A phenylalanine on one helix of pyruvate synthase was the landmark of this target site, offering an aromatic ring for a binder to close around. Nearby, a leucine and a methionine extended the nonpolar surface, with charged side chains along its border. The binder was a helical miniprotein of 63 residues.

Target sequence: MYEIRIHSRGGQGGVTAAKLLALAAFRDGKHATACPFYGAERRGAPVVSFVRIDDEPIKVYSQIHEPDLVIVLDTSIMDVVDVLDGLKADGTVLLNSAHPVAGCNGTCRHVDLTGIALAQNLVIAGSPILNTPVLGALAKMGVVTLPSAEQAIREMFSDERNVKAARAAYEELKI

Starting binder sequence: QDEFYLDSYVKDPDKAIEKFKEIKKESPEAVEIYKEIFEEMLKDASEEEKKQIEELLKKLDEL

Structure prediction before any mutation:
Amino acid sequence: MYEIRIHSRGGQGGVTAAKLLALAAFRDGKHATACPFYGAERRGAPVVSFVRIDDEPIKVYSQIHEPDLVIVLDTSIMDVVDVLDGLKADGTVLLNSAHPVAGCNGTCRHVDLTGIALAQNLVIAGSPILNTPVLGALAKMGVVTLPSAEQAIREMFSDERNVKAARAAYEELKI
Amino acid sequence: QDEFYLDSYVKDPDKAIEKFKEIKKESPEAVEIYKEIFEEMLKDASEEEKKQIEELLKKLDEL
Repeated sequence: MYEIRIHSRGGQGGVTAAKLLALAAFRDGKHATACPFYGAERRGAPVVSFVRIDDEPIKVYSQIHEPDLVIVLDTSIMDVVDVLDGLKADGTVLLNSAHPVAGCNGTCRHVDLTGIALAQNLVIAGSPILNTPVLGALAKMGVVTLPSAEQAIREMFSDERNVKAARAAYEELKI
Repeated sequence: QDEFYLDSYVKDPDKAIEKFKEIKKESPEAVEIYKEIFEEMLKDASEEEKKQIEELLKKLDEL
């Protein structure tokens, strides 16, 4: 079982990203669940979403305390939340950042998802859309295949800028 | 803009249900994810769209 924790702020699309990731995993022939944790449901407040991916049917729906992967859609959350809490020793981190972040050593990957969304004019109510470009970064990391990520995105969003943003994140992320 | 999220599944519940029967065979978890997406769409939907989404959700509950 591969366990993923997503840190976002309310309105940044972290819950939608979890659902897209689970559908992409389903399109890869896997079983997946997406479980949002609705603590404080306010715009701008830190929120957590959980994704599980496995070859076998999933019967666990509890919070993920020891993730294999942590995704941080807004690095300002790191000032108030220990986003690395419980990360497995061989676990990885994906950061929405144009630059490496101090205190996040060789286990951290970064990509400027915000810059990619802005370059595609993917903005809703003044906020860049992060839920689709992040799928491209996850495909680069091998969490899901790129074709399945694109299929899940197209099913939910007909605007081709979403798929273009995912492809851009796939190309831009360095492993 | 909400119509963009209420794509072919909401507009044609009978056709959508045939697809969801096949999806359920592959992954019951995927069907639950889709149901959550449709429930979220209700929060911003017009009264007409709410009726369409509620009809789809009712059919999904009967699978």

All structures and binding changes here were computed, reflecting a model's assessment of each interface rather than any measurement.

In the starting design, binder residues I23, E26, S27 and A30 surrounded that phenylalanine, target F26. The binder's third helix supplied most of the other contacts. Its E29 hydrogen-bonded to target H31 and the backbone of target I58, its I33 lay against target K19 and L23, and its I37 met target K19 and M156. Its Y34 rested on target L23 and E155 while hydrogen-bonding to target R27 and E155. Near the binder's N-terminus, Y5 leaned on target F157. Each trial was made from, and compared with, the best design so far, called the reference.

Trial 1 combined the binder swaps F4→G and E54→K, and the result was expected to be a much stronger binder. F4, in the N-terminal loop, had made no lasting contact with the target. G4 grazed target R154, E155 and S158, and its neighbour Y5 gained contact with target E155. Position 54, in the fourth helix, had no steady target partner before or after. Glycine takes little room and allows unusual backbone angles, which may have let the loop settle closer, but the two swaps were not separated and neither could take the credit alone. Both were carried into the new reference.

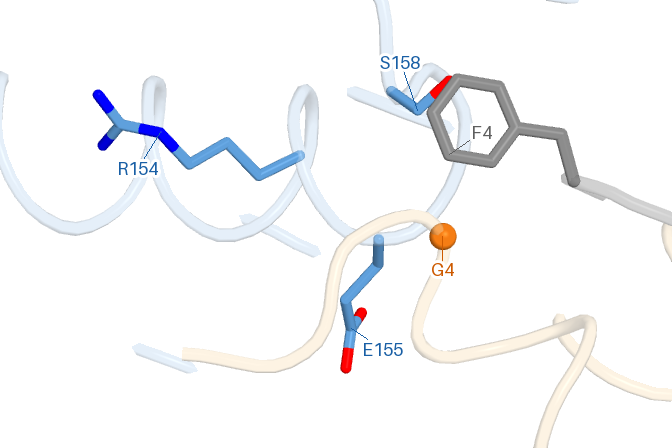
Binder F4→G beside target R154, E155 and S158, with the old binder laid onto the new pose, the old side chain in gray, the new residue in orange and target residues in blue. Only one of the repeated predictions is pictured each time, with dashes for its possible hydrogen bonds; only those that persist from model to model count as bonds in the text.

Trial 2 paired L6→M with Y34→F and was predicted to weaken binding greatly. In the reference, L6 of the binder's first helix lay against target E155, while Y34 bridged target R27 and E155. The model could not place the variant reliably, so its contacts were unknown. Phenylalanine keeps the ring of tyrosine but lacks the hydroxyl, making lost hydrogen bonds a plausible cause, although the methionine might also have contributed. Neither swap was kept.

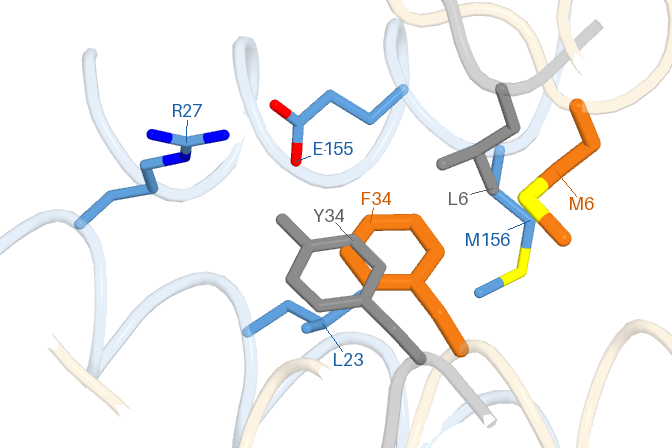
Binder Y34→F and L6→M, shown with target L23, R27, E155 and M156.

In trial 3, Y34→A alone made the design far less likely to bind, by the model. Alanine removed both the ring that had covered target L23 and the hydroxyl that had reached target R27 and E155, and no dependable binding arrangement emerged. This single swap pointed to the importance of the tyrosine, though it could not distinguish the value of the ring from that of the hydroxyl. Y34 stayed.

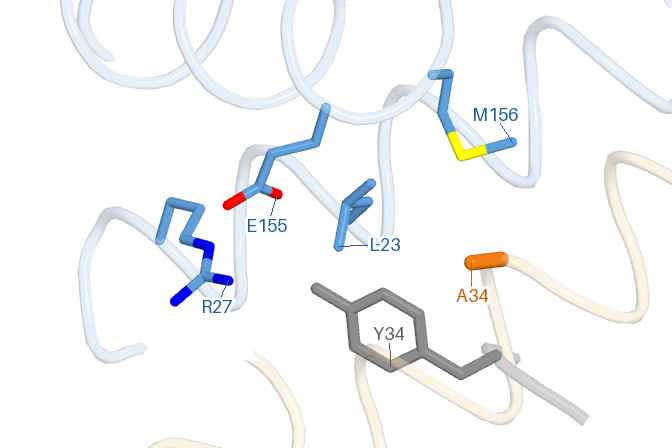
Binder Y34→A among target L23, R27, E155 and M156.

Trial 4, I33→L in the third helix, was predicted to impair binding. Leucine kept the contacts with target K19 and L23 and added target A22, while binder Y5 picked up target R154. Those gains did not explain the decline. The two side chains are equal in size but branch at different carbons, so the shape of isoleucine may simply have fitted this surface better. The reference was unchanged.

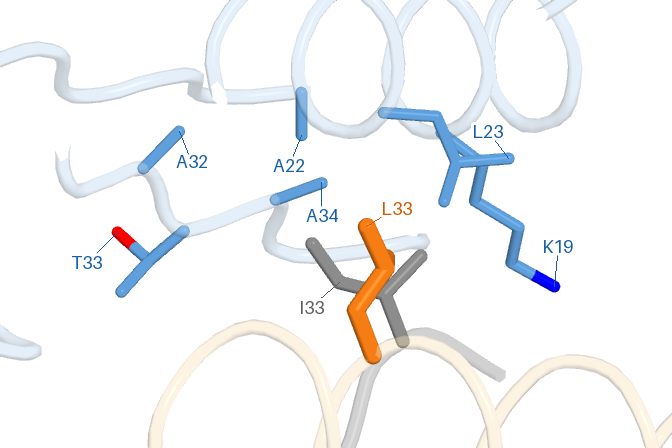
Binder I33→L facing target K19, A22, L23, A32, T33 and A34.

Trial 5 introduced E36→V, a swap predicted to be highly damaging. On the third helix, E36 had only brushed target K19 and A34. Valine retained a faint contact with K19, and binder E40 formed a salt bridge to that same target lysine. Such modest changes did not readily account for so large an effect. Possibly the long, acidic glutamate suited the lysine's surroundings better, or valine, which branches close to the backbone, sat poorly in the helix. E36 was retained.

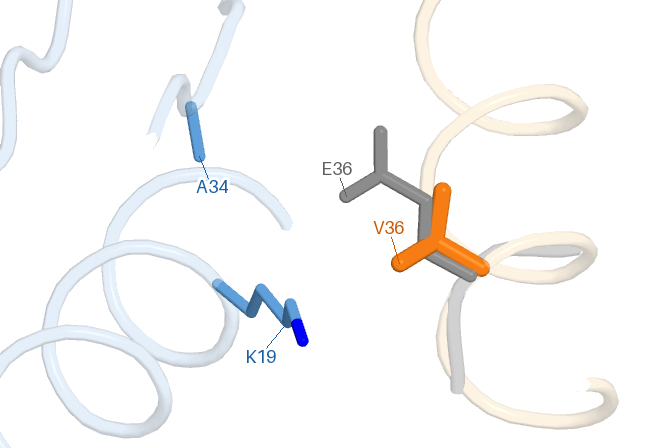
Binder E36→V near target K19 and A34.

With I33→E in trial 6, the design was expected to be a far weaker binder. Isoleucine had nestled against target K19 and L23, whereas the variant had no trustworthy position on the target. A glutamate near a lysine can look attractive, but much of a lysine side chain is hydrocarbon and can serve as a nonpolar surface. The cost of burying a charge beside target L23 probably outweighed any attraction, and the swap was dropped.

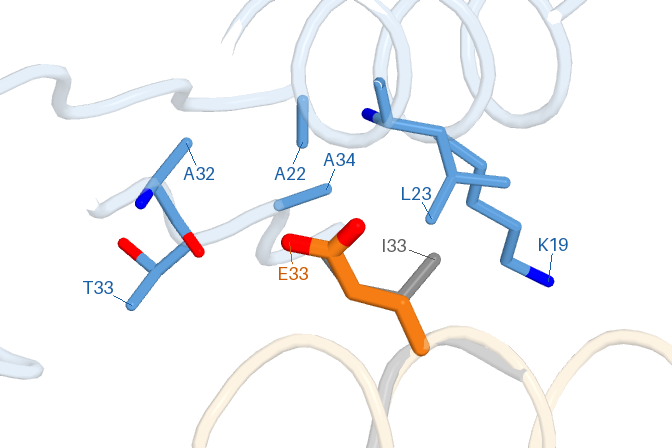
Binder I33→E, with the variant laid onto the earlier design's pose, beside target K19, A22, L23 and A32 to A34.

Trial 7 made the swap I37→L, which was predicted to weaken binding sharply. One helical turn beyond I33, binder I37 had rested on target M156 in the reference. Leucine reached both M156 and K19 of the target, but farther along the helix binder E29 no longer lay snugly against target H31. The altered branching may have nudged the helix, trading a local contact for a poorer fit elsewhere. The reference kept I37.

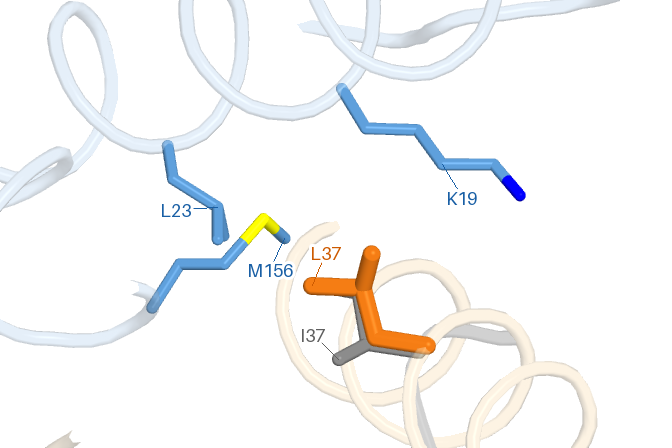
Binder I37→L alongside target K19, L23 and M156.

In trial 8, G4→D left the design much less likely to bind, by the model. Glycine had skimmed target R154, E155 and S158, but aspartate skimmed only E155. The binder shifted on the target, and its Y5 lost contact with target E155. An added side chain may have crowded the loop or restricted its backbone, and a negative charge would be an awkward neighbour for the target glutamate. G4 remained.

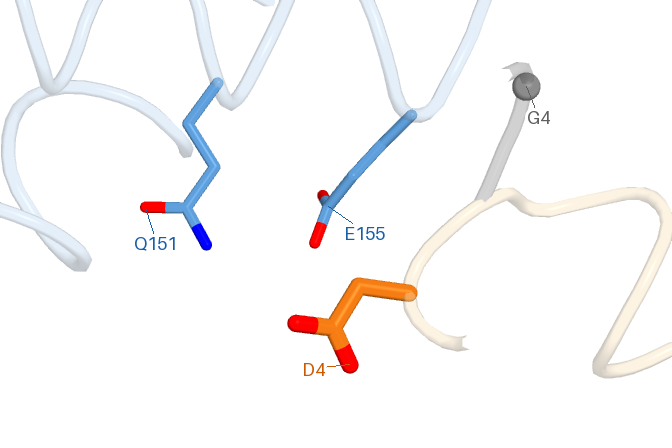
Binder G4→D near target Q151 and E155, with the old binder laid onto the new pose.

Trial 9 tested I33→F and was predicted to impair binding severely. In place of the isoleucine's fit against target K19 and L23, the model gave no reliable arrangement of the complex. Phenylalanine is also nonpolar, so hydrophobicity alone was evidently insufficient. Its broad, rigid ring was probably too bulky for the space between the binder and target helices. The swap was discarded.

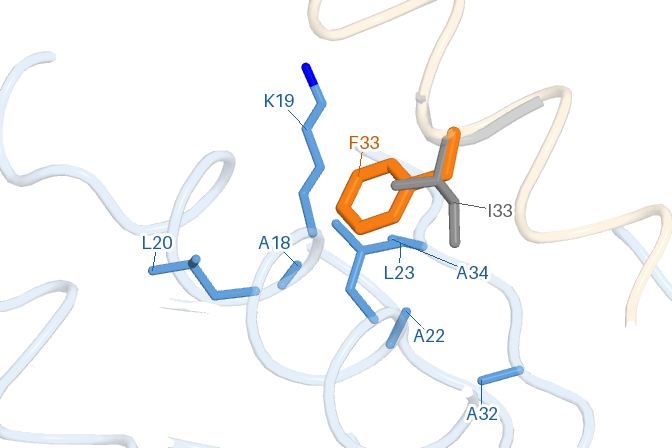
Binder I33→F, with the variant laid onto the earlier design's pose, among target residues including K19, A22 and L23.

Trial 10, A30→M, gave what was expected to be a much weaker binder. A30, early in the third helix, had sat against target F26. Methionine touched target L23 as well, binder S27 gained a hydrogen bond to target H31, and binder I33 moved off target L23 and met target T33. Meanwhile binder E29 lost its close fit to target H31 and its hydrogen bond to the backbone of target I58. The longer side chain seemed to have rearranged a region that alanine had allowed to sit flush. A30 was kept.

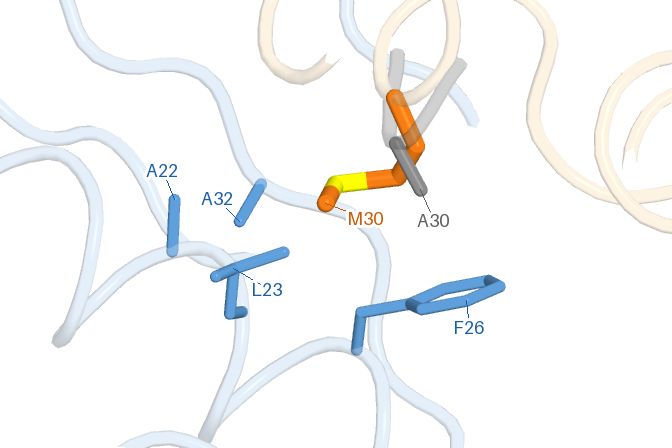
Binder A30→M with target A22, L23, F26 and A32.

Trial 11 brought L6→T and Y34→H together, and the pair was predicted to be very damaging. Binder L6 had contacted target E155, and Y34 had engaged target L23, R27 and E155, but the variant's placement was too uncertain to interpret. Histidine can form hydrogen bonds, yet it is shorter than tyrosine and may have failed to span the same gap. Threonine also offers less nonpolar surface than leucine, so the loss could not be assigned to either swap. The reference stood.

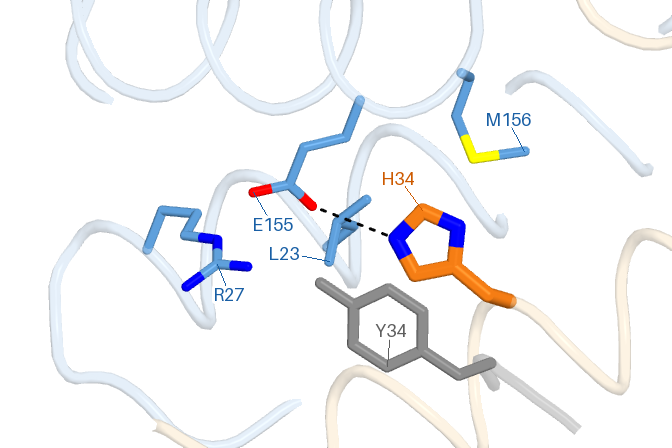
Binder Y34→H beside target L23, R27, E155 and M156.

In trial 12, D2→S was predicted to improve binding. Neither residue at this position in the N-terminal loop held a steady contact with the target, so direct contacts offered no explanation. Removing a negative charge might have eased the loop's approach to a target stretch containing E155 and D159, but that remained conjecture. S2 joined G4 and K54 in the new reference.

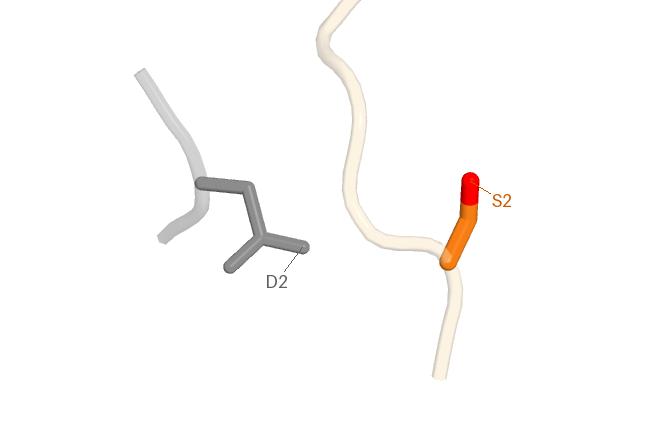
Binder D2→S, with the old binder laid onto the new pose and no target residue close enough to be drawn.

Trial 13 applied G4→D to this updated reference, and the swap was again predicted to weaken binding greatly. Glycine's light contacts with target R154 and E155 narrowed to E155 alone. Elsewhere, binder L6 gained contact with target M156 and binder Y9 hydrogen-bonded to target E155, without rescuing the design. The same result in two backgrounds supported the inference that aspartate's size, charge or backbone preferences suited this loop position poorly. Glycine was retained.

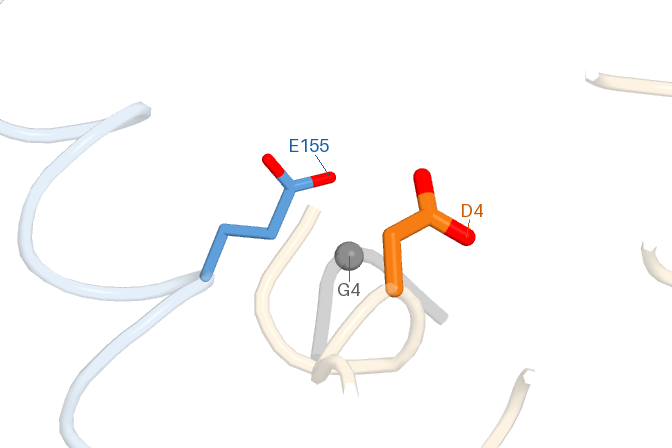
Binder G4→D next to target E155.

After L6→F in trial 14, the design was far less likely to bind, by the model. Like leucine, phenylalanine lay against target E155 and shared a backbone-to-backbone hydrogen bond with it. The ring also reached target M156, and binder Y9 gained a hydrogen bond to target E155. These contacts did not reveal the problem, although the extra bulk might have strained the seating of the first helix. L6 stayed in the reference.

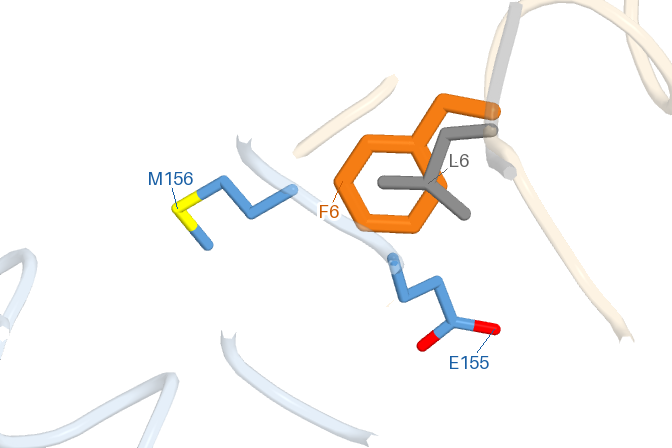
Binder L6→F with target E155 and M156.

Trial 15 shortened a third-helix side chain through E40→D, which was predicted to be tolerated, leaving binding about the same. Glutamate had made only glancing contact with target K19, whereas aspartate formed a salt bridge with it. Ion pairs at the edge of an interface compete with water and often yield little net benefit, which may have been the case here. The swap was not carried forward.

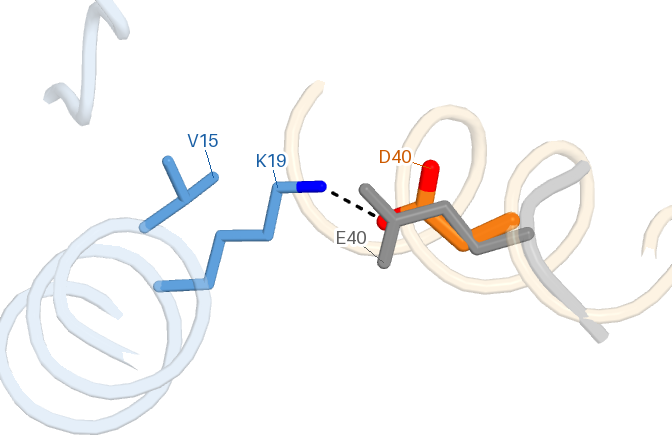
Binder E40→D near target V15 and K19.

Trial 16, Y34→D, was predicted to impair binding heavily. The model found no convincing placement to replace the one in which tyrosine had engaged target L23, R27 and E155. Aspartate might in principle pair with the target arginine, but it is short, offers little to the leucine and would repel the glutamate. Together with the alanine result, this suggested that the site favored tyrosine's combination of reach, nonpolar surface and an uncharged hydrogen-bonding tip. Y34 was kept.

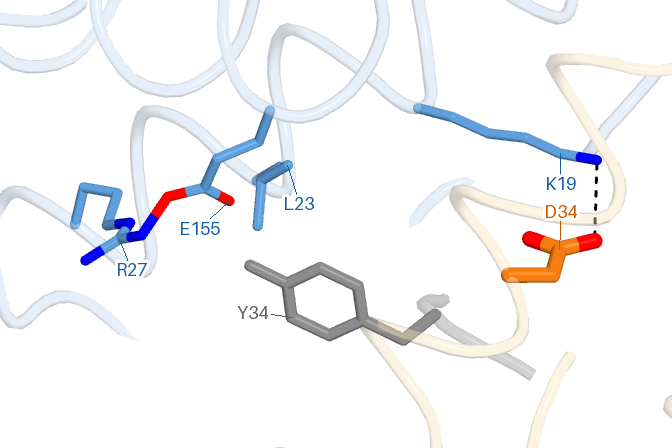
Binder Y34→D among target K19, L23, R27 and E155.

The I33→K variant of trial 17 was expected to be a far weaker binder. In the current reference, isoleucine contacted target K19, A22 and L23, but with lysine the complex could not be modelled with confidence. The swap would have put a positive charge against nonpolar surface and close to target K19. Since glutamate had also fared badly, burial of either charge seemed a likelier explanation than repulsion alone. The reference did not change.

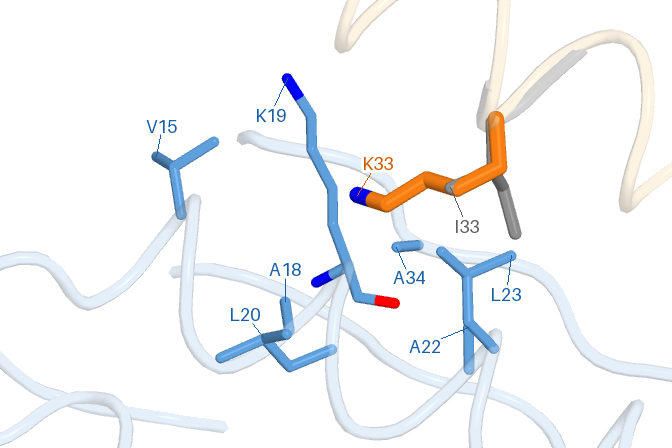
Binder I33→K, with the variant laid onto the earlier design's pose, beside target residues including K19, A22 and L23.

In trial 18, E3→N was predicted to be advantageous. E3, in the N-terminal loop, had lacked a steady target partner, while asparagine lightly touched target M156, F157 and S158. Binder Q1 also came to rest on target I124 and F157 and hydrogen-bonded to target N162. Replacing an acid with a shorter, neutral amide may have let the end of the chain lie along the target, so that much of the benefit arose through a neighbour. The swap was kept.

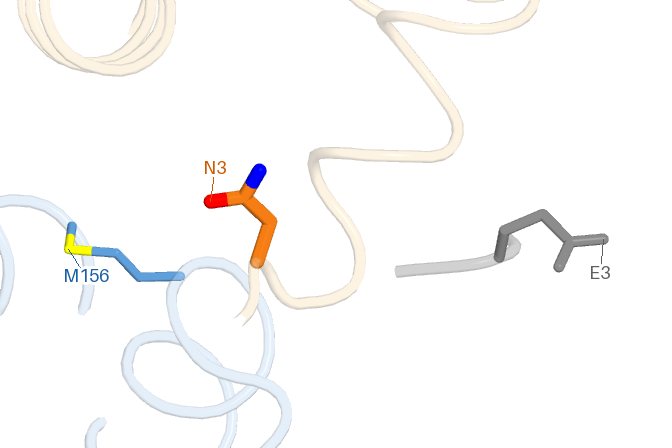
Binder E3→N near target M156, with the old binder laid onto the new pose.

The best design overall came from trial 18. It carried D2→S, E3→N, F4→G and E54→K, and was expected to be a much stronger binder than the starting design.

Final binder sequence: QSNGYLDSYVKDPDKAIEKFKEIKKESPEAVEIYKEIFEEMLKDASEEEKKQIKELLKKLDEL

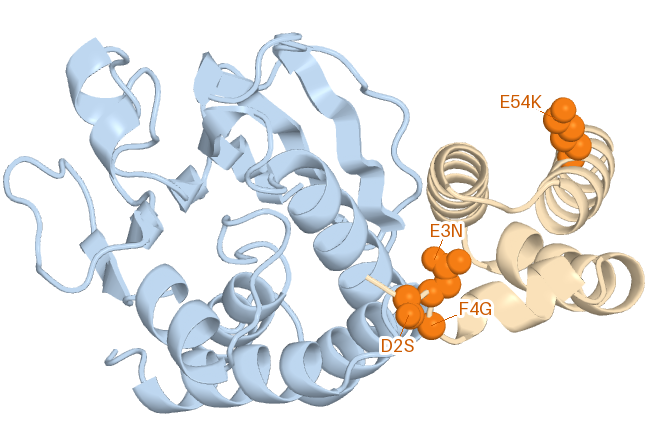
The whole final complex, with the target in pale blue, the binder in pale orange and the side chains that differ from the start as orange spheres.

For this target, the predictions favored a binder whose third helix kept its original, closely fitted face. That meant tyrosine at binder position 34 to cover target L23 and hydrogen-bond to target R27 and E155, isoleucine at 33 against target K19 and L23, and isoleucine at 37 against target M156. A small alanine at 30 sat on target F26, accompanied by binder I23 and S27. Glutamate was preferred to valine at 36, beside target K19, while either acidic residue served at 40. Binder E29 was never swapped, but its contacts with target H31 and I58 persisted in the best design.

At the binder's N-terminus, the predictions favored small or neutral residues, with serine at 2, asparagine at 3 and glycine at 4, and leucine over phenylalanine at 6. Much of the final contact there ran from backbone to backbone, with hydrogen bonds joining binder S2 to target S158, binder G4 to target M156, binder Y5 to target R154 and E155, and binder L6 to target E155. The changes to avoid, by the model, were acidic residues at binder positions 2 to 4, extra bulk at 6, 30 or 33, a charge at 33, leucine in place of isoleucine at 33 or 37, and loss of the tyrosine at 34.